# Side-chain swaps in a minibinder against a DUF402 domain-containing protein

The starting design was a helical minibinder of 68 residues, directed against a DUF402 domain-containing protein. The calculation could not say with confidence where on the target it sat. All structures and binding outcomes described here were computed, and none was measured.

Target sequence: MSGSTDPSDNSEWRLLRVQAGERLLWLCVVNPELWTYVYIPDSGRFHLNKGVFVDYVWDGELTYVPIDVQEARDLIAARVGALPPAITSDQRRRYLSDEQLDTEVAFTHVERASRERDAKPES

Starting binder: LNGLSARELIARTRARFGGDPEVAHVLNALQRAVDRDAEKDPENMRLIVAVLKKMYRQLERRARRAAQ

In silico complex, binder last:
Amino acid sequence: MSGSTDPSDNSEWRLLRVQAGERLLWLCVVNPELWTYVYIPDSGRFHLNKGVFVDYVWDGELTYVPIDVQEARDLIAARVGALPPAITSDQRRRYLSDEQLDTEVAFTHVERASRERDAKPES
Amino acid sequence: LNGLSARELIARTRARFGGDPEVAHVLNALQRAVDRDAEKDPENMRLIVAVLKKMYRQLERRARRAAQ
Repeated sequence: MSGSTDPSDNSEWRLLRVQAGERLLWLCVVNPELWTYVYIPDSGRFHLNKGVFVDYVWDGELTYVPIDVQEARDLIAARVGALPPAITSDQRRRYLSDEQLDTEVAFTHVERASRERDAKPES
Repeated sequence: LNGLSARELIARTRARFGGDPEVAHVLNALQRAVDRDAEKDPENMRLIVAVLKKMYRQLERRARRAAQ
């Protein structure tokens, strides 16, 4: 069974596709402290998102599907997460002013974490 | 809950609700975030405190409903 708890007490860098039912909402990356960043095509970067963080960590109302870097690049090309054109300048500024994470830096972290997971020593 | 530090909130939540593996897992991750960011990033610390307050209150409500 693959339902074992995480024995290392370590949260890895992970890329996630975020959905409400079947509706695709966001591309997201989670760091080892569970900080959750959402990709916004308008900036080309991941931005800390407090609402998604609370849902990922505790509320659990959305679905978070682990993906690899290739699928993340496909979602970026599809402009998943683009801000609605109707939002106010203040709302846009708030979305884009949160802590940013460079996309290629995030991908590097995720791929490093995947290699470490695959290379776990048994000795 | 107002006026408690992140560390105090973690300790209180763990003492009361830490028998739930999901709660323990989240608290362990938040503890590591606190240990890393405690004096470096006050905005992240405020977010951690807010999450912990929300988490504690929701766990309290769930416990009250289960007792009814």

Each design was made by swapping binder residues in the template, the best design up to that point, and was compared with it. The starting design served as the first template.

## 1. L30F and R62Q

Binder Leu30 in helix 2 became phenylalanine, and Arg62 in helix 3 became glutamine. With the template's placement uncertain, neither had identifiable partners. Predicted affinity fell. The larger ring and the lost charge left the placement unresolved, so contacts offered no explanation.

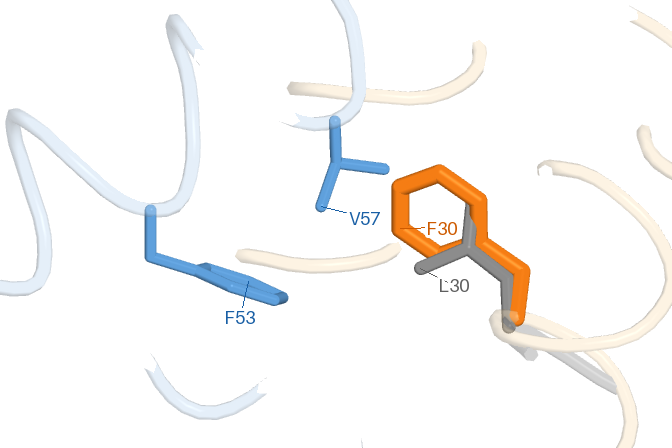
L30F near target Phe53 and Val57, with the old binder laid onto the new pose, the old side chain gray, the new one orange and target residues blue. In every panel, a dashed line is a polar contact in that particular model; the text follows the consensus of the predictions, so the two can differ.

## 2. L30H and D37N

Two binder residues in helix 2, both without assignable contacts, were swapped: Leu30 for the more polar histidine and Asp37 for neutral asparagine. The design scored below the template. It too had no dependable position on the target.

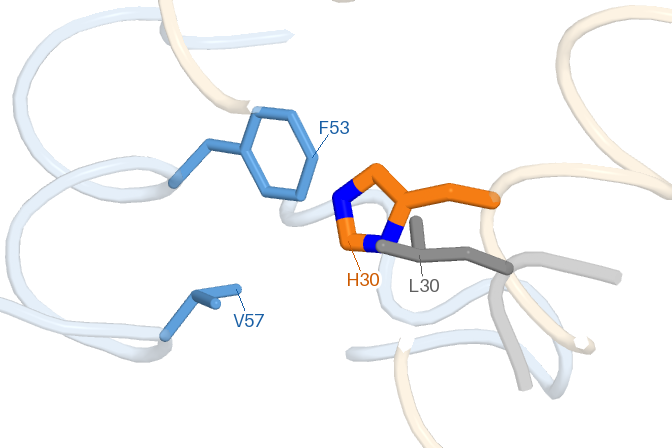
L30H with target Phe53 and Val57.

## 3. V26I and A29R

In helix 2 of the still unplaced binder, Val26 grew by one carbon to isoleucine, and Ala29 became a long, positively charged arginine. Predicted binding was weaker. No reliable interface appeared, and the effects of the two swaps could not be separated.

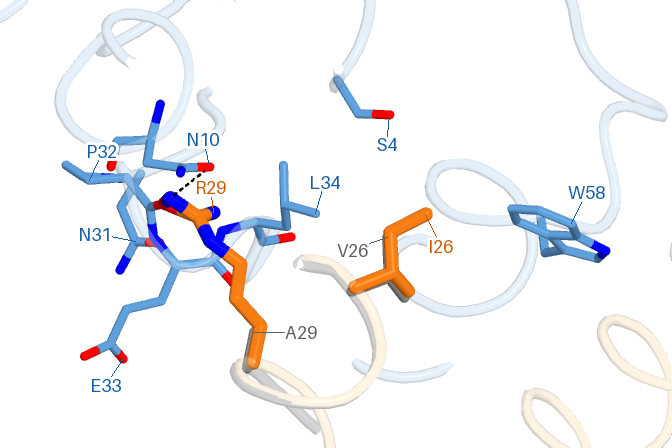
V26I and A29R near target Pro32, Glu33, Leu34 and Trp58, with the old binder overlaid on the new pose.

## 4. A33F and I48M

Phenylalanine replaced binder Ala33 in helix 2, and flexible methionine replaced Ile48 in helix 3. Neither original had a defined partner. The calculation disfavored the pair, and the added hydrophobic surface did not settle the binder anywhere.

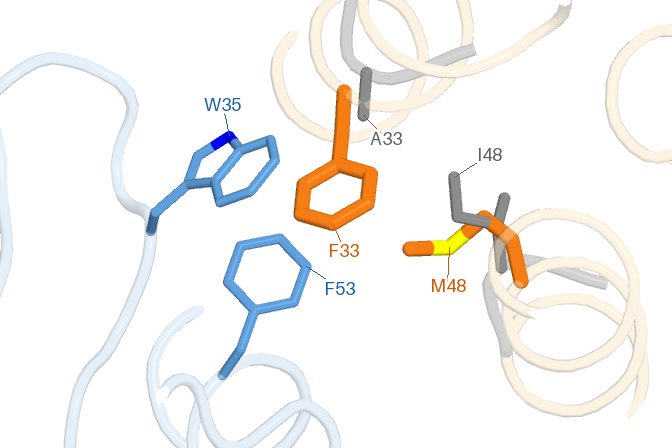
A33F and I48M near target Trp35 and Phe53, with the old binder superimposed on the new pose.

## 5. A29M and A33H

Binder Ala29 and Ala33, one turn apart in helix 2 and with unknown contacts, were enlarged to methionine and histidine. The result was a predicted loss. The complex remained too uncertain to reveal why.

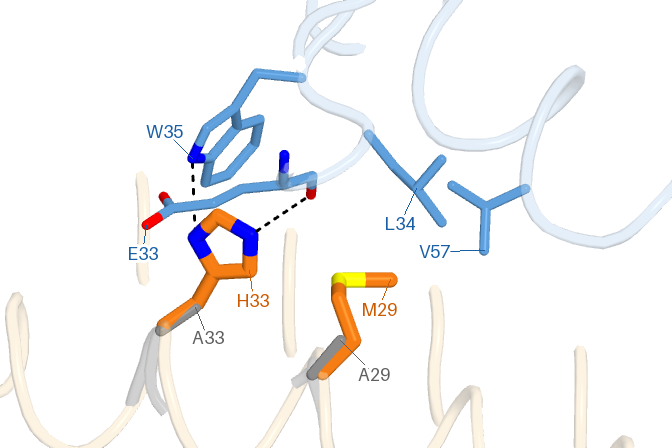
A29M and A33H near target Glu33, Leu34, Trp35 and Val57, with the old binder overlaid on the new pose.

## 6. Q58Y and R62E

In binder helix 3, Gln58 became aromatic tyrosine and Arg62 became glutamate, reversing its charge. No target partner had been established for either. Predicted affinity fell, and again no trustworthy pose emerged.

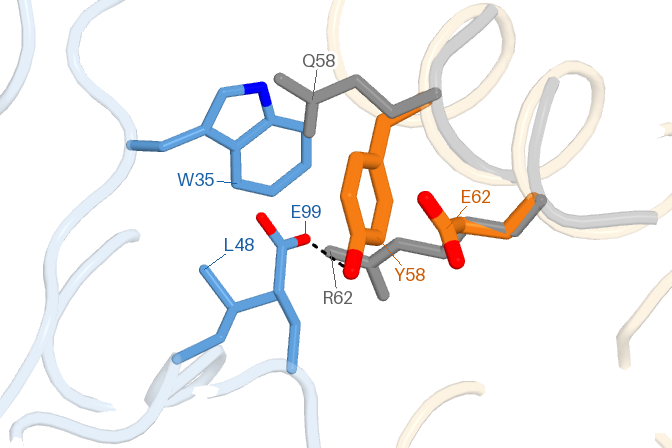
Q58Y and R62E with target Trp35, Leu48 and Glu99, the old binder laid onto the new pose.

## 7. R32D and D37K

Two charges in binder helix 2 were reversed, Arg32 becoming aspartate and Asp37 lysine. What the originals touched was uncertain. This design scored below the template and had no clear orientation, so the starting sequence was retained.

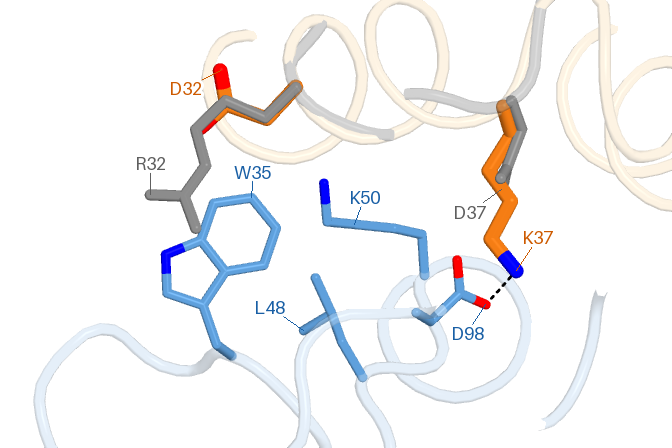
R32D and D37K with target Trp35, Leu48, Lys50 and Asp98, the old binder superimposed on the new pose.

## 8. N44K and L47V

Binder Asn44 became lysine and Leu47 became the smaller valine. They lay about a turn apart in helix 3, without defined contacts. Predicted binding was far stronger, and the design became the template, carrying both swaps forward.

The binder now had a definite pose. Its Lys44 lay against target Trp35 and Leu48 and formed a salt bridge with target Glu99, while its Val47 rested on target Lys50 and Phe53. Lysine suited this mixed patch because its hydrocarbon stem could cover nonpolar groups while its tip reached an acid. The shorter valine may have let the helix approach more closely, although neither swap was tested alone.

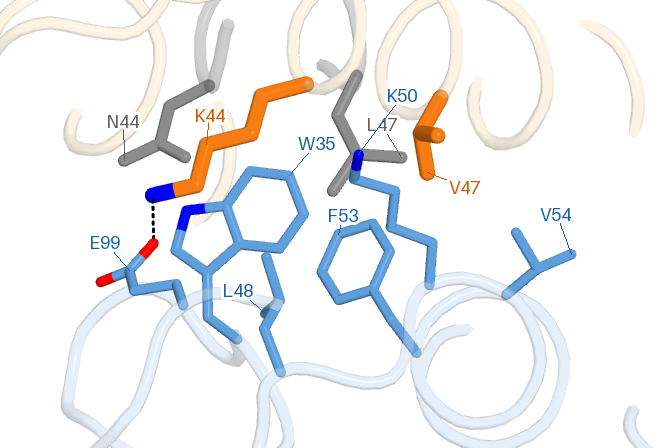
N44K and L47V with target Trp35, Leu48, Lys50, Phe53, Val54 and Glu99.

## 9. R32S and V51S

Serine replaced both binder Arg32 in helix 2, which hydrogen-bonded to the backbone of target Pro32, and binder Val51 in helix 3, which nestled against target Phe53, Val54 and Val57. Predicted affinity fell sharply.

Binder Ser32 found a hydrogen bond to target Glu33, but Ser51 kept only the contact with target Phe53. Binder Val26 also lost its packing against target Trp58. A small polar side chain probably covered the hydrophobic face of the target helix poorly, though R32S may have shared the blame.

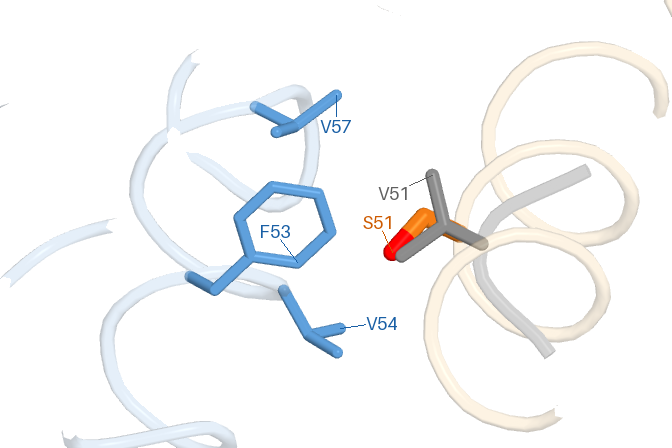
V51S with target Phe53, Val54 and Val57.

## 10. H25I and E43Q

Binder His25 in helix 2, which grazed target Asn10, became isoleucine. Binder Glu43 in helix 3, just in reach of target Lys50, became glutamine. The design scored far below the template.

The new residues only brushed target Asp6 and Asp98, respectively. Elsewhere, binder Val51 left target Val57, and binder Lys54 exchanged hydrogen bonds to the backbone of target Val54 and Trp58 for a salt bridge with target Asp59. The faint contacts at the swapped positions did not explain so large a loss.

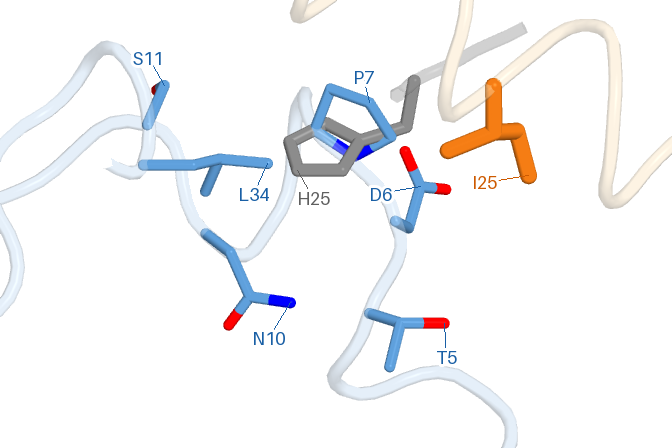
H25I with target Asp6, Asn10, Ser11 and Leu34.

## 11. E22M and A33N

In binder helix 2, Glu22 became methionine and Ala33 became asparagine. The glutamate had leaned on target Trp58, and the alanine on target Glu33 and Trp35. Predicted binding weakened.

Binder Asn33 packed against target Trp35 and hydrogen-bonded to it, but Met22 found no lasting partner. Binder Val23 lost target Trp58, and binder Val51 lost target Phe53 and Val57. The new hydrogen bond apparently did not make up for the lost packing.

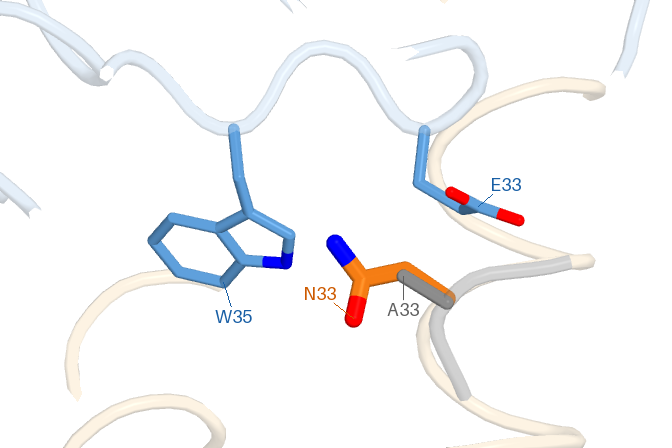
A33N with target Glu33 and Trp35.

## 12. A33K and I48L

Binder Ala33 became lysine, and Ile48 became its isomer leucine. Both had touched target Trp35, the alanine also meeting target Glu33. The calculation strongly disfavored this design, and the binder could no longer be placed reliably. Changing size and branching together around one tryptophan may have spoiled the fit.

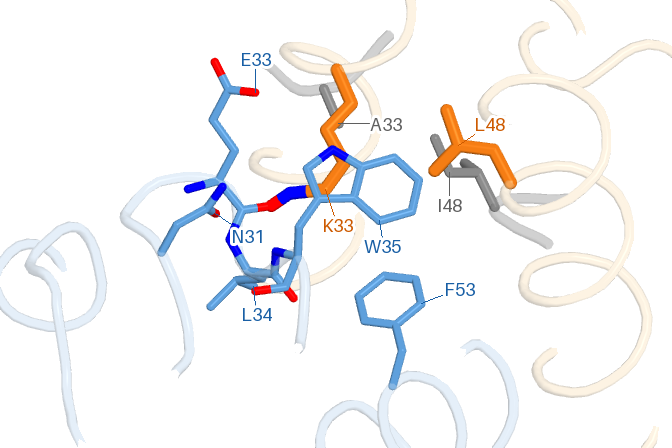
A33K and I48L with target Glu33, Leu34, Trp35 and Phe53.

## 13. E22W and K44M

Tryptophan replaced binder Glu22, a neighbor of target Trp58. Methionine replaced binder Lys44, which lay on target Trp35 and Leu48 and paired with target Glu99. A large predicted loss followed.

Binder Met44 preserved the packing but not the salt bridge. Binder Trp22 rested on target Val57 and hydrogen-bonded to its backbone, while binder Val26 and Val51 lost target Trp58 and Phe53, respectively. Either the missing charge pair or displacement by the bulky tryptophan could have mattered in this pose.

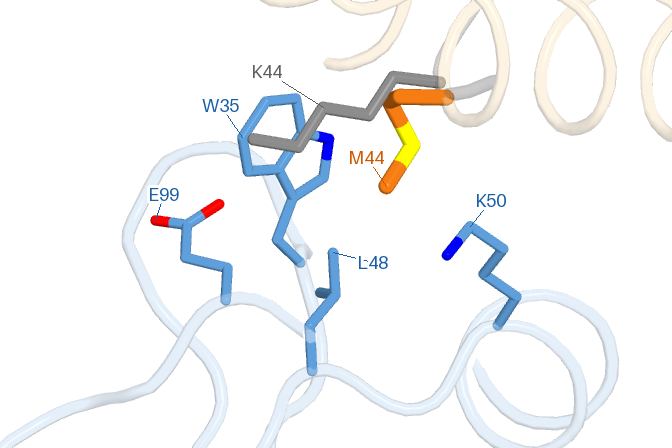
K44M with target Trp35, Leu48, Lys50 and Glu99.

## 14. H25V and I48A

Binder His25, in slight contact with target Asn10, became valine, and binder Ile48, which lay against target Trp35, was trimmed to alanine. Predicted affinity dropped steeply, and the pose became uncertain. Removing support for the tryptophan was a plausible cause, although His25 had also been replaced in the heavily disfavored design 10.

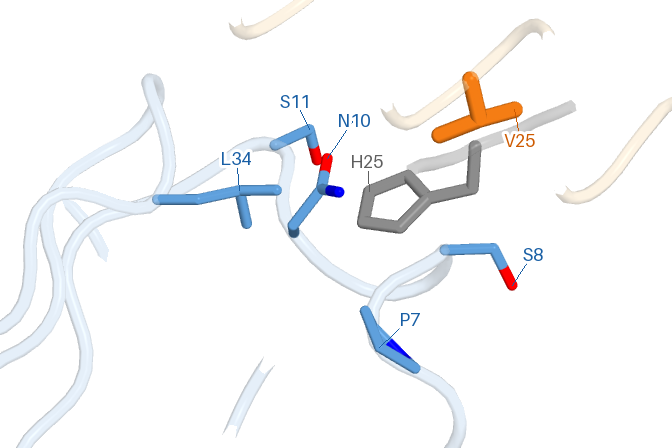
H25V with target Pro7, Ser8, Asn10, Ser11 and Leu34.

## 15. L30I and L59N

Binder Leu30, in contact with target Phe53, became isoleucine. Binder Leu59 in helix 3, in contact with target Trp58, became asparagine. Predicted binding was much weaker.

Binder Ile30 made no consistent contact, Asn59 scarcely reached the target tryptophan, and binder Val23 lost it too. Altered branching at one position and added polarity at the other probably left both aromatic rings less well covered.

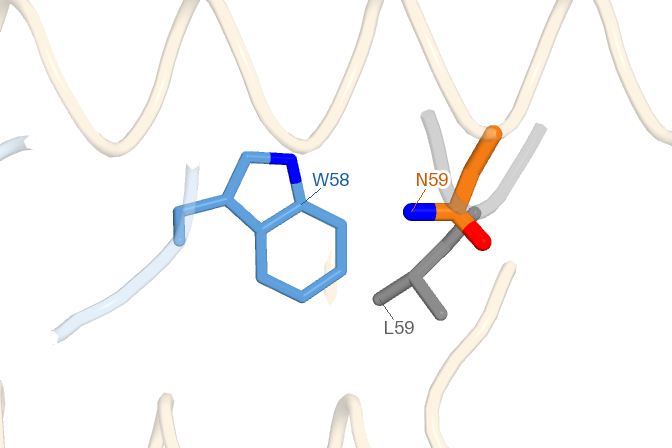
L59N with target Trp58.

## 16. A29G and L59F

Binder Ala29, which sat against target Glu33 and Leu34, became glycine, while binder Leu59, beside target Trp58, became phenylalanine. The pair scored far below the template.

Gly29 of the binder only skimmed target Pro32, Glu33 and Leu34. Its Phe59 still met target Trp58, but its Glu22, Val23 and Val26 no longer did. The larger ring may have crowded them away, and glycine may have cost both packing and helix stability.

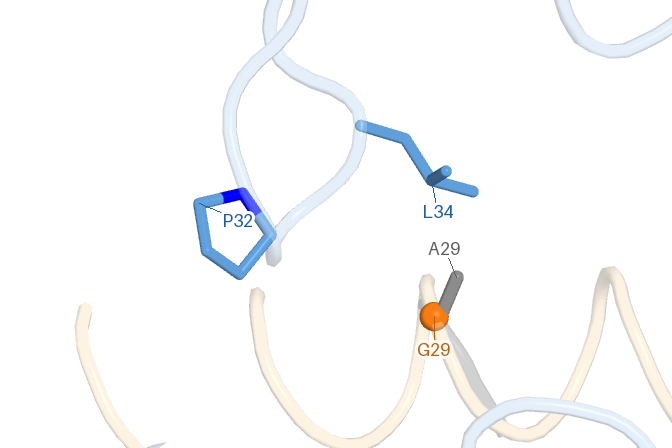
A29G near target Pro32 and Leu34, with the old binder overlaid on the new pose.

## 17. V26I and K44F

Binder Val26, which touched target Trp58, became isoleucine. Binder Lys44, with its packing against target Trp35 and Leu48 and its salt bridge to target Glu99, became phenylalanine. Predicted affinity rose, and both swaps passed into the new template.

The pose shifted. Binder Phe44 now lay against target Lys50 and Phe53, and binder Ile26 reached both target Val57 and Trp58. Binder His25 gained a hydrogen bond to the backbone of target Pro32 and packing against target Leu34, and binder Ala29 met target Phe53. These gains apparently outweighed the lost salt bridge and the withdrawal of binder Glu22 and Val23 from target Trp58. Neither swap could be credited alone: V26I had also appeared in the disfavored design 3, with a different partner and template.

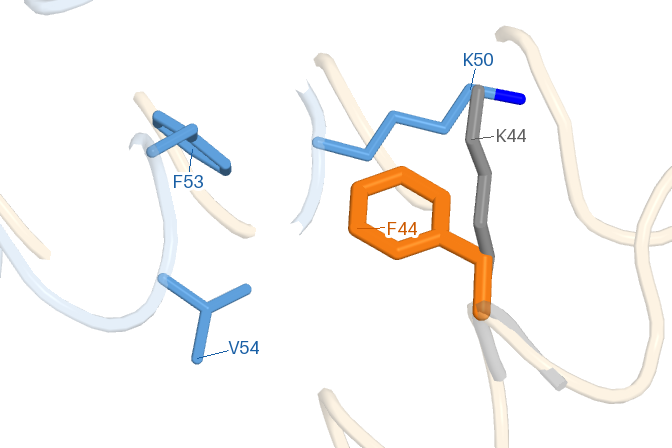
K44F near target Lys50, Phe53 and Val54, with the old binder laid onto the new pose.

## 18. A33G and V47I

Binder Ala33, now against target Trp35 and Phe53, became glycine, and binder Val47, now against target Val54, became isoleucine. Predicted binding was essentially unchanged, and the template was kept.

Binder Gly33 only grazed target Trp35, while binder Ile47 maintained the contact with target Val54. Both swaps may have been tolerated, or their effects may have cancelled.

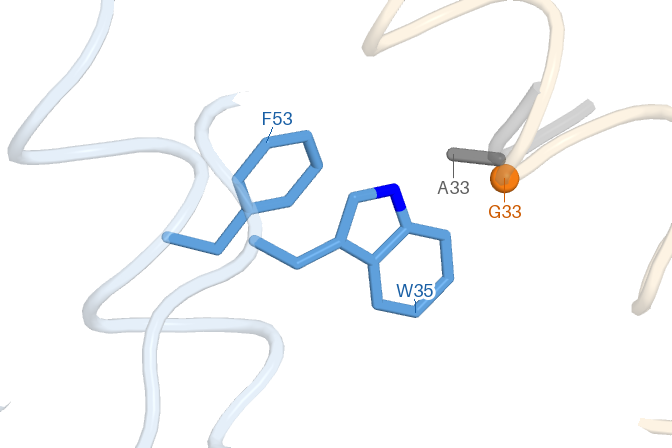
A33G with target Trp35 and Phe53.

## The final design and what the target wanted

Design 17 was the best overall and scored far above the start, from which it differed by V26I, N44F and L47V. Its interface was predicted with confidence.

Final binder: LNGLSARELIARTRARFGGDPEVAHILNALQRAVDRDAEKDPEFMRVIVAVLKKMYRQLERRARRAAQ

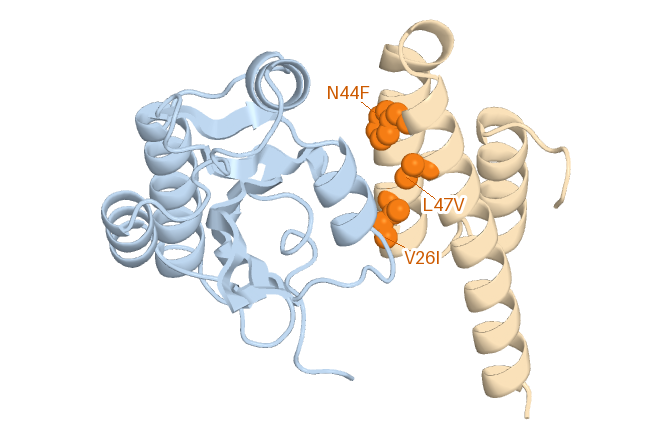
The final complex, with the target pale blue, the binder pale orange and side chains that differ from the start as orange spheres.

The predictions favored a hydrophobic face, built from binder helices 2 and 3, that covered target Phe53, Val54, Val57 and Trp58. Binder Leu30 and aromatic Phe44 met the phenylalanine, while branched aliphatic side chains at binder positions 26, 47 and 51 covered the valines. Binder Ile26, Val51, Met55, Leu59 and Arg62 surrounded the tryptophan. Small residues were favored at binder positions 29 and 33, close to target Leu34 and Trp35: alanine at both, with glycine tolerated at 33 alongside V47I.

Polar residues completed the modelled interface. Binder His25 hydrogen-bonded to the backbone of target Asn10 and Pro32, and binder Gln58 to target Trp58 and Asp59. Binder Asp37 and Asp41 paired with target Lys50, and binder Lys54 with target Asp59. Binder Arg36 paired with target Asp98, though it lay near the like charge of target Lys50.

Because swaps came in pairs, the preferences of single positions remained inferences. The predictions disfavored designs that enlarged binder Ala29 or Ala33, put polar residues at 51 or 59, or replaced Glu22, His25, Leu30 or Ile48. A new hydrogen bond or salt bridge did not rescue designs that, on balance, gave up packing on the target's hydrophobic patch.